# Mutating a helical minibinder against a YceI-like protein

A phenylalanine in a loop is the lone aromatic residue of this binding site, which otherwise runs mostly across strands and loops bearing aliphatic, polar and acidic side chains. The target is a lipid/polyisoprenoid-binding YceI-like domain-containing protein from Flavobacteriia, and the 75-residue binder meets it with two helices and their connecting loop.

Target sequence: MKHTLLALAAVASLVACGPETVDATEAQDGSEGGIALVVDVTTSSLEWYGHKPFVENYGHAGTLAIIEGMVGVENGALVSGNFALDMNSIVCTDEALPQEKKDYLVGHLKSADFFAVDSFAVATFEITGVEAQEGENNALVSGNLTLRGVTNNIQFPANVTATDSTLVLTAPQFNIDRKLWEVMYASSSIVDLAKDKLIADDLGITLTINAKL

Starting binder: SDEELRAELKALRREKLAQIRALGRQRIPSSLSPEQRKKESERIVREFRKVVREYKTIAIALSRLELEMKRRARQ

In silico complex, binder last:
Amino acid sequence: MKHTLLALAAVASLVACGPETVDATEAQDGSEGGIALVVDVTTSSLEWYGHKPFVENYGHAGTLAIIEGMVGVENGALVSGNFALDMNSIVCTDEALPQEKKDYLVGHLKSADFFAVDSFAVATFEITGVEAQEGENNALVSGNLTLRGVTNNIQFPANVTATDSTLVLTAPQFNIDRKLWEVMYASSSIVDLAKDKLIADDLGITLTINAKL
Amino acid sequence: SDEELRAELKALRREKLAQIRALGRQRIPSSLSPEQRKKESERIVREFRKVVREYKTIAIALSRLELEMKRRARQ
Repeated sequence: MKHTLLALAAVASLVACGPETVDATEAQDGSEGGIALVVDVTTSSLEWYGHKPFVENYGHAGTLAIIEGMVGVENGALVSGNFALDMNSIVCTDEALPQEKKDYLVGHLKSADFFAVDSFAVATFEITGVEAQEGENNALVSGNLTLRGVTNNIQFPANVTATDSTLVLTAPQFNIDRKLWEVMYASSSIVDLAKDKLIADDLGITLTINAKL
Repeated sequence: SDEELRAELKALRREKLAQIRALGRQRIPSSLSPEQRKKESERIVREFRKVVREYKTIAIALSRLELEMKRRARQ
């Protein structure tokens, strides 16, 4: 491979820019400690992304509100955290979609086919560990994600800048396999539907977290 | 003592985290009417906010206690 690297660096860069699907493992004990900082829910965000794998460049994006959150910081590093998400707050942010289509999409995402929000009104994330790493994304964040009543541990890269009084975390888009949270509708790996009806198993998540004393 | 208070705060924090986890896994019965399920969803979100606020209060108190204990240990 490095084979076309110099001559086709832009192409290799484009391939390398694709979001990765993180592994999901058994829940772990939550990490503890650090100076407690409160998540500022007004400057923090979670963006979601879903797409059809066999329809070129067809996907939808939106947001989900963080209800409350807390992180622990120690010696300039993130060490612990707990976040709660309001599943009733799902919004589609596609500017090109008519409101009627946004409403239909959001209604479907809230239905039993997807997140079953009438049955599971909240989602949570509990940090279980943070590992330092090289590069712009200087942290690997591990935590228990509870979604649709199912808990799995995930690990994703993030850029973390922290002091004893502030934290900024940004995670570029990573993917989860929604099937592991029992979100099975139109799964390309489970059902035999026409290709343009399938929905990718990958559910994209992009995070920005701001916290302070 | 400081050690006893720290242990009590840690126990309270664990209790609130357990409540948070249980609320995150709570299923609203499909046997309820749509109106009842909406009301129950709103109750769960309200209860969740309450428990998280309690957790935050405990976590802040514990953080301050541990800083004070470290300060005293350096004397």

All structures here are modeled, and every binding outcome is a prediction from them, not a measurement. Each mutant is compared with the parent sequence, the best design so far, and mutations always refer to the binder.

## R53K

Binder Arg53, on helix 2, only grazes target Glu68. With lysine there, the design is predicted to bind better, and R53K enters the parent sequence. Lys53 makes no persistent contact in this model, so the contacts do not explain the gain.

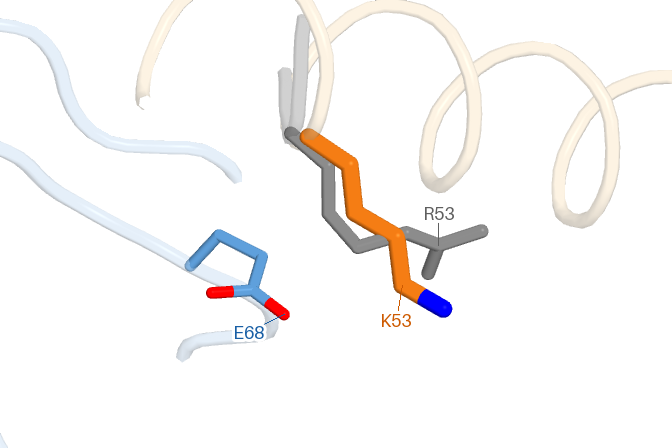
R53K beside target Glu68, with the old side chain gray, the new one orange and target residues blue. In every panel, a dashed line is a polar contact in that particular model; the description keeps to bonds found in a majority of the models.

## K56L

One turn along, binder Lys56 lies against target Val38 and Met70 and forms a salt bridge with Glu68. Leucine is disfavored by the calculation. It keeps the hydrophobic contacts but loses the salt bridge, and binder Tyr55 loses its hydrogen bond to target Asn82. The position probably needs a polar tip on its aliphatic stem.

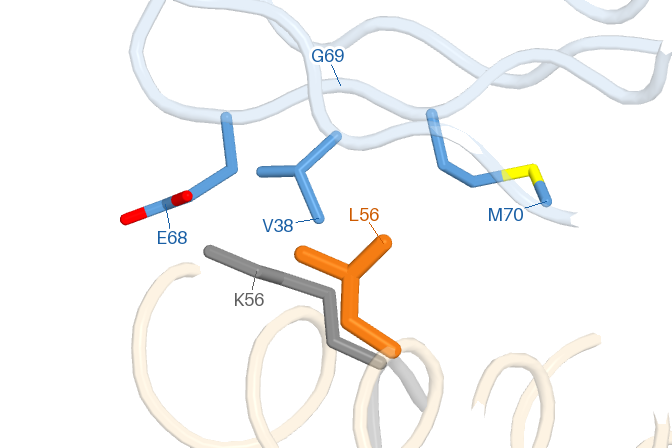
K56L with target Val38, Glu68, Gly69 and Met70.

## L17F and Y55W

Leu17, on binder helix 1, touches target Asn82, while Tyr55 on helix 2 hydrogen-bonds to that residue and rests on target Met70. Predicted binding is reduced. The larger rings extend to target Glu126 and Gly69, respectively, but other contacts go, including the hydrogen bond from binder Ser41 to target Asn88. Either ring could be unsettling the fit.

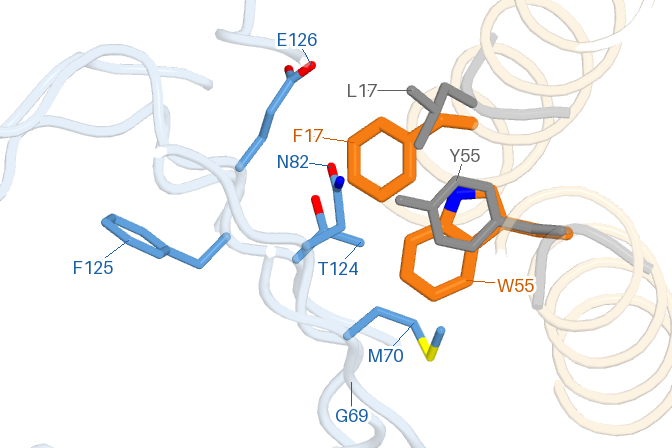
Y55W and L17F with target Gly69, Met70, Asn82, Thr124, Phe125 and Glu126.

## G24W and S63W

Gly24, on binder helix 1, skims target Val122, Thr124, Thr146 and Gly149. Ser63, on helix 2, contacts target Ile35 and Ala36 and hydrogen-bonds to the latter's backbone. This mutant is predicted to bind far worse and cannot be placed reliably on the target. Crowding is plausible, though the two tryptophans cannot be judged separately.

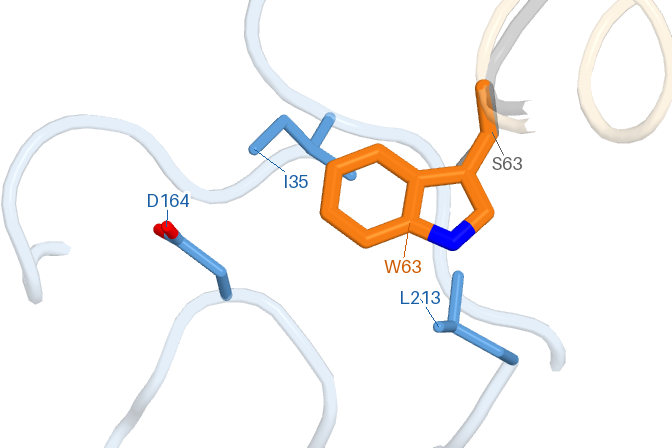
S63W with target Ile35, Asp164 and Leu213, the old binder superimposed on the new placement.

## Q26A

In the binder's loop, Gln26 makes only glancing contact with target Ser119 and Phe120. The calculation favors alanine, which is carried forward. Ala26 is just as peripheral, although binder Tyr55 now packs against target Asn82. The benefit may be indirect, perhaps through the way the loop sets the helices.

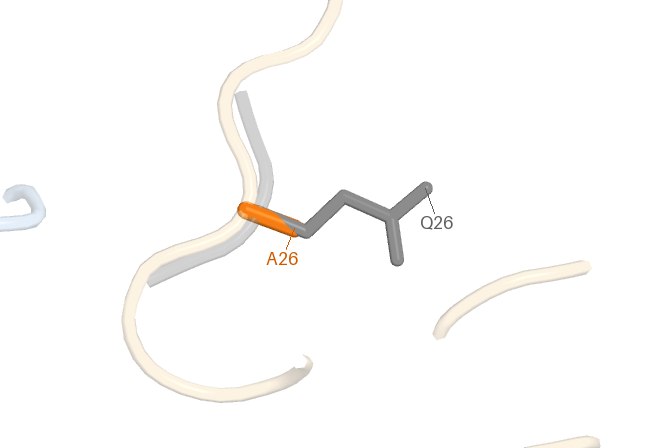
Q26A, with no target residue near enough to draw.

## G24H

Binder Gly24, facing the target surface around Val122 and Thr124, now changes alone. Predicted binding is greatly reduced, and no trustworthy arrangement of the complex emerges. The helix probably passes too close to the target to admit a ring.

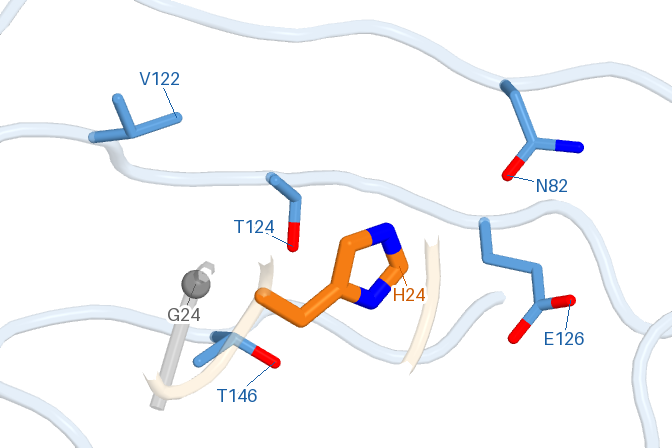
G24H with target Asn82, Val122, Thr124, Glu126 and Thr146.

## R13S and R27N

Arg13, on binder helix 1, forms a salt bridge with target Glu32, and loop residue Arg27 lies against target Phe120. The pair of mutations is strongly disfavored by the calculation. Ser13 lets go of Glu32, Asn27 still meets Phe120, and binder Tyr55 disengages from target Asn82. The lost salt bridge is a tempting explanation, but either mutation could be responsible.

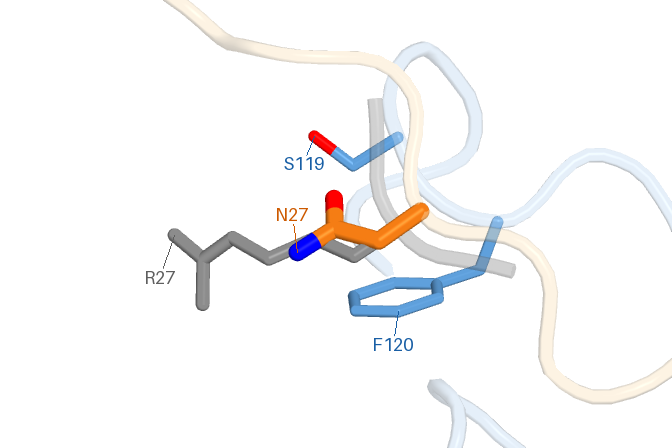
R27N with target Ser119 and Phe120.

## R27T

Here only binder Arg27, the partner of target Phe120, is replaced. The mutant is predicted to bind much worse. Thr27 still touches the ring, but binder Phe48 and Tyr55 lose packing against target Ile67 and Asn82, respectively. A short, branched side chain may cover an aromatic face less well than a long one, or may distort the loop.

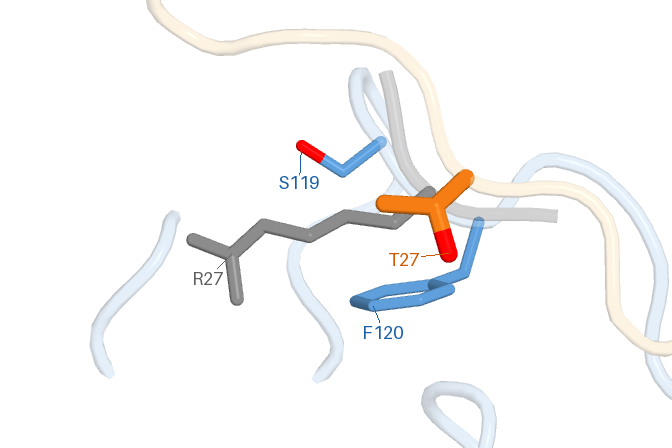
R27T with target Ser119 and Phe120.

## G24Q

Glutamine puts a flexible side chain on binder Gly24, just above target Val122 and Thr124. Predicted binding falls sharply, and the binder's placement becomes uncertain. Since flexibility does not help, simple lack of room is the likely problem.

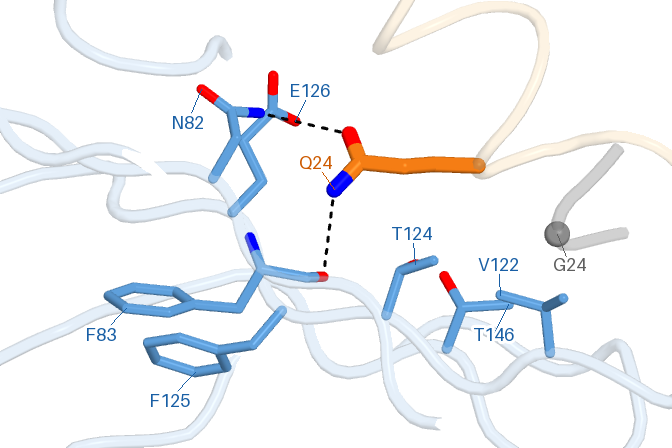
G24Q with target Asn82, Phe83, Val122, Thr124, Phe125, Glu126 and Thr146.

## R14K

Arg14, on binder helix 1, has no lasting contact with the target. Predicted binding is essentially unchanged, and the parent sequence keeps arginine. Lys14 finds no partner either, as might be expected of a conservative swap outside the interface.

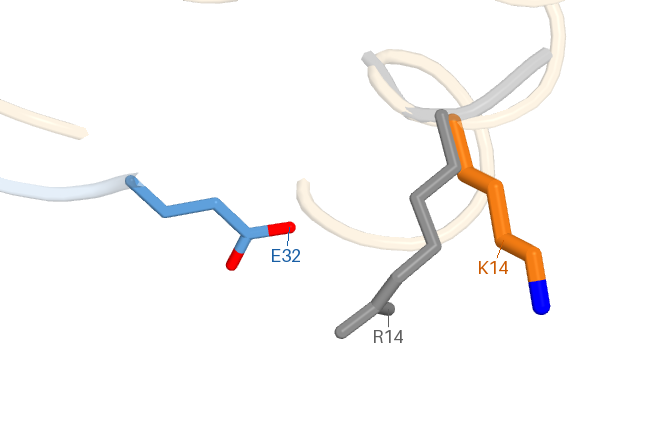
R14K with target Glu32.

## Y55S and S63W

Binder Tyr55 lies on target Met70 and Asn82, hydrogen-bonding to the latter, while binder Ser63 bonds to the backbone of target Ala36. The calculation disfavors this mutant. Ser55 scarcely reaches Met70, and Trp63 trades the backbone bond for contact with target Ile35, which binder Leu67 no longer touches. The salt bridge from binder Arg13 also goes. Lost hydrogen bonding at either mutated position could contribute.

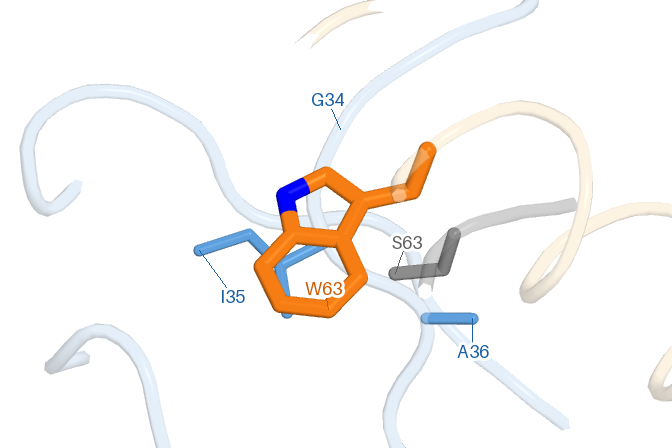
S63W with target Gly34, Ile35 and Ala36.

## R14M, S41M and I60V

Binder Arg14 has no stable partner. On helix 2, Ser41 lightly brushes target Asn88, Val117 and Ala121, as Ile60 does Ala36, Val38 and Met70. The triple mutant is predicted to bind worse. Met14 stays free, Met41 packs against the serine's neighbors, and Val60 only grazes Ala36. Binder Ala59 gains target Met70 while binder Phe48 loses target Ile67, so the contacts point to no clear cause.

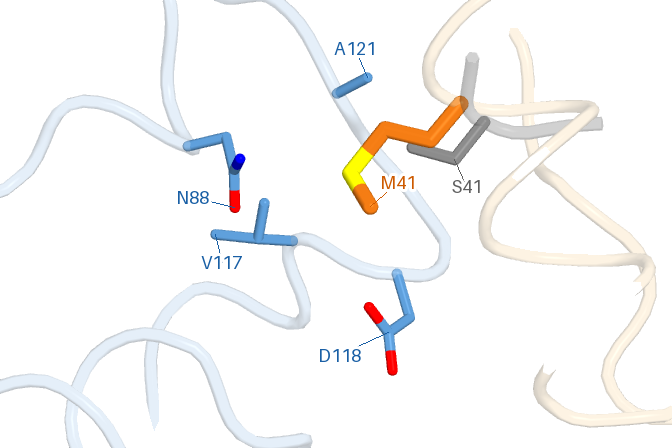
S41M with target Asn88, Val117, Asp118 and Ala121.

## R21E and I28L

Arg21, on binder helix 1, pairs with target Glu126. In the loop, Ile28 sits against target Asp118 and Ser119, sharing a main-chain hydrogen bond with the serine. Predicted binding is severely reduced, with no dependable model of the complex. Repulsion between Glu21 and Glu126 is a reasonable inference, though Leu28 may also disturb the loop.

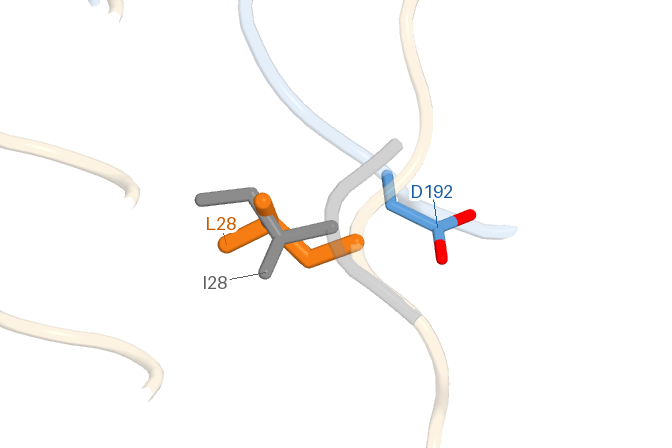
I28L with target Asp192, the old binder superimposed on the new placement.

## R27K and F48A

Binder Arg27 rests on target Phe120, and Phe48, on helix 2, spans target Ile67, Ala84, Val122 and Thr124. This mutant is predicted to bind far better and becomes the parent sequence.

Lys27 keeps the Phe120 contact, and Ala48 touches only Val122. However, binder Ile44 now packs against target Ala121 and Val122, and binder Val45 against target Asp86. The phenyl ring may have been propping the helix away from the strands, although the lysine's share of the gain cannot be separated out.

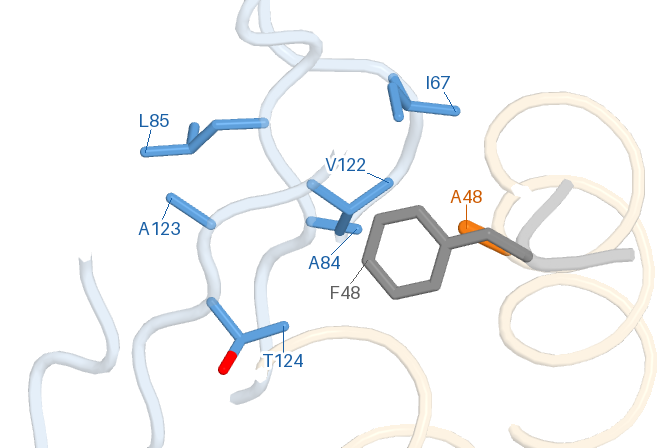
F48A with target Ile67, Ala84, Leu85, Val122, Ala123 and Thr124.

## L17K, Y55L and K56Q

Binder Leu17 is now only marginally in touch with target Asn82 and Glu126. Tyr55 engages target Met70 and Asn82, and Lys56 crosses target Val38 and Met70 and pairs with Glu68. Predicted binding is improved, and all three mutations are kept.

Lys17 forms a salt bridge with Glu126 and a hydrogen bond to the backbone of target Ser31. Leu55 preserves the tyrosine's packing without its hydrogen bond. Gln56 retains the hydrophobic contacts and, unlike leucine earlier, hydrogen-bonds to target Glu68 and the Gly69 backbone. Binder Ile20 also settles onto target Thr124. The new polar contacts plausibly help, but no single mutation can be credited.

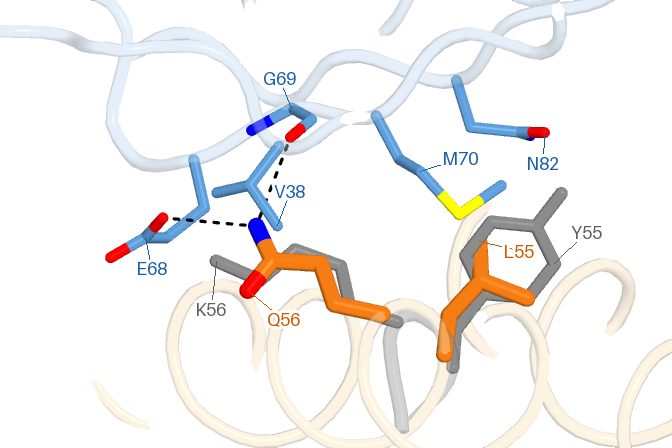
K56Q and Y55L with target Val38, Glu68, Gly69, Met70 and Asn82.

## K17I, I20V and K27E

Binder Lys17 contacts target Ser31, Asn82 and Glu126, while Ile20 and Lys27 lie on target Thr124 and Phe120, respectively. The calculation finds little difference, so the parent sequence stands. Ile17 gives up the polar bonds, perhaps offset by a new salt bridge from binder Arg14 to target Glu32. Val20 and Glu27 keep their partners, suggesting that length matters more than positive charge at position 27.

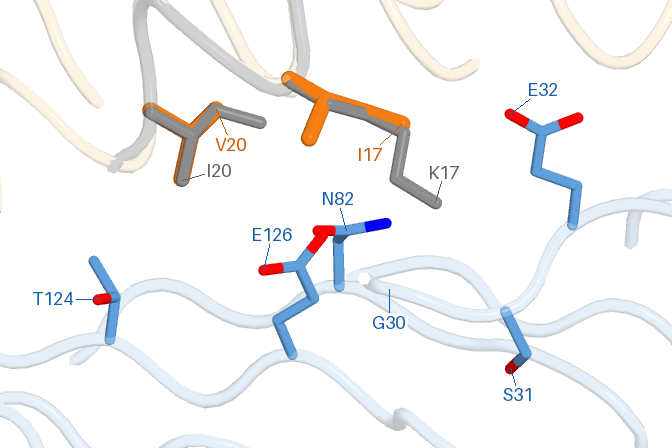
K17I and I20V with target Gly30, Ser31, Glu32, Asn82, Thr124 and Glu126.

## G24F and R49I

Binder Gly24 sits close to target Val122 and Thr124, and Arg49, on helix 2, leans on target Ile67. The mutant is heavily disfavored by the calculation. Ile49 keeps its partner and Phe24 packs against Val122 and Thr124, but binder Lys17, Ile20 and Ile28 each lose packing. The ring probably wedges helix 1 outward, consistent with the other Gly24 mutants, though R49I may contribute.

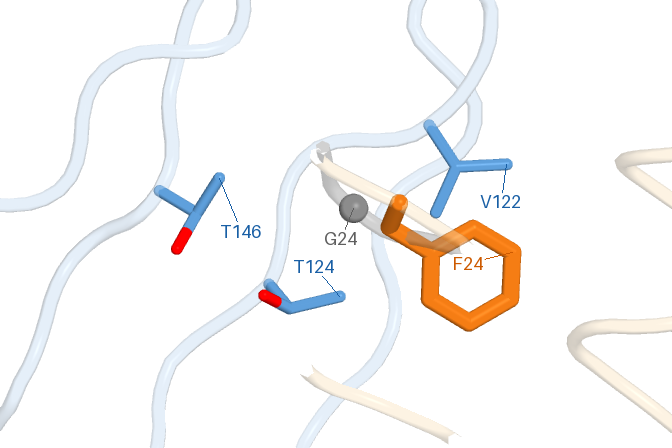
G24F with target Val122, Thr124 and Thr146.

## The final design and what the target wants

The best design comes from the L17K, Y55L and K56Q mutant, which also carries Q26A, R27K, F48A and R53K. It is predicted to bind far better than the starting binder, and its interface is modeled with confidence.

Final binder: SDEELRAELKALRREKKAQIRALGRAKIPSSLSPEQRKKESERIVREARKVVKELQTIAIALSRLELEMKRRARQ

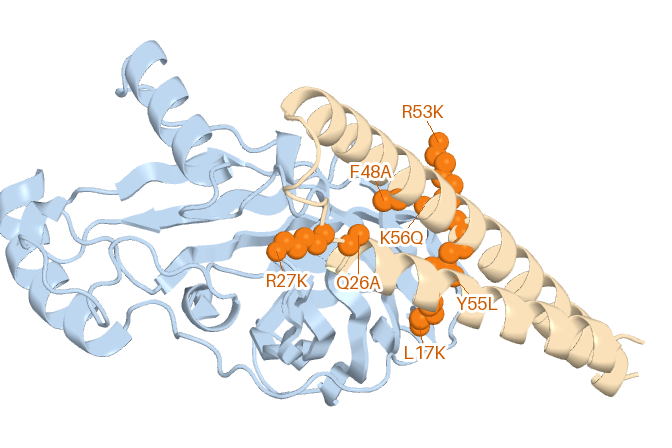
The final complex, with the target pale blue, the binder pale orange and side chains that differ from the start as orange spheres.

On binder helix 1, the predictions favor basic side chains facing the target's acids: Arg13 at Glu32, and Arg21 with the more replaceable Lys17 at Glu126. Position 24 is best left as glycine, although only sizable replacements are tested. In the loop, they favor alanine at 26 and a long, flexible side chain at 27 against target Phe120, with Ile28 holding the backbone of target Ser119.

On helix 2, the favored design uses modest aliphatic residues, with Ile44, Val45 and Ala48 over target Val122 and Ile67, and Leu55 on target Met70. Position 56 appears to need both a stem that packs and a polar tip for target Glu68, which also pairs with binder Lys53 in the final model. Binder Ser41 and Ser63 add hydrogen bonds to target Asn88 and Ala36.

The predictions argue against bulk at binder position 24, a short side chain at 27 and a purely hydrophobic one at 56. On the weaker evidence of combined mutations, they also disfavor an acid at 21, a large ring at 48 and tryptophan at 55 or 63.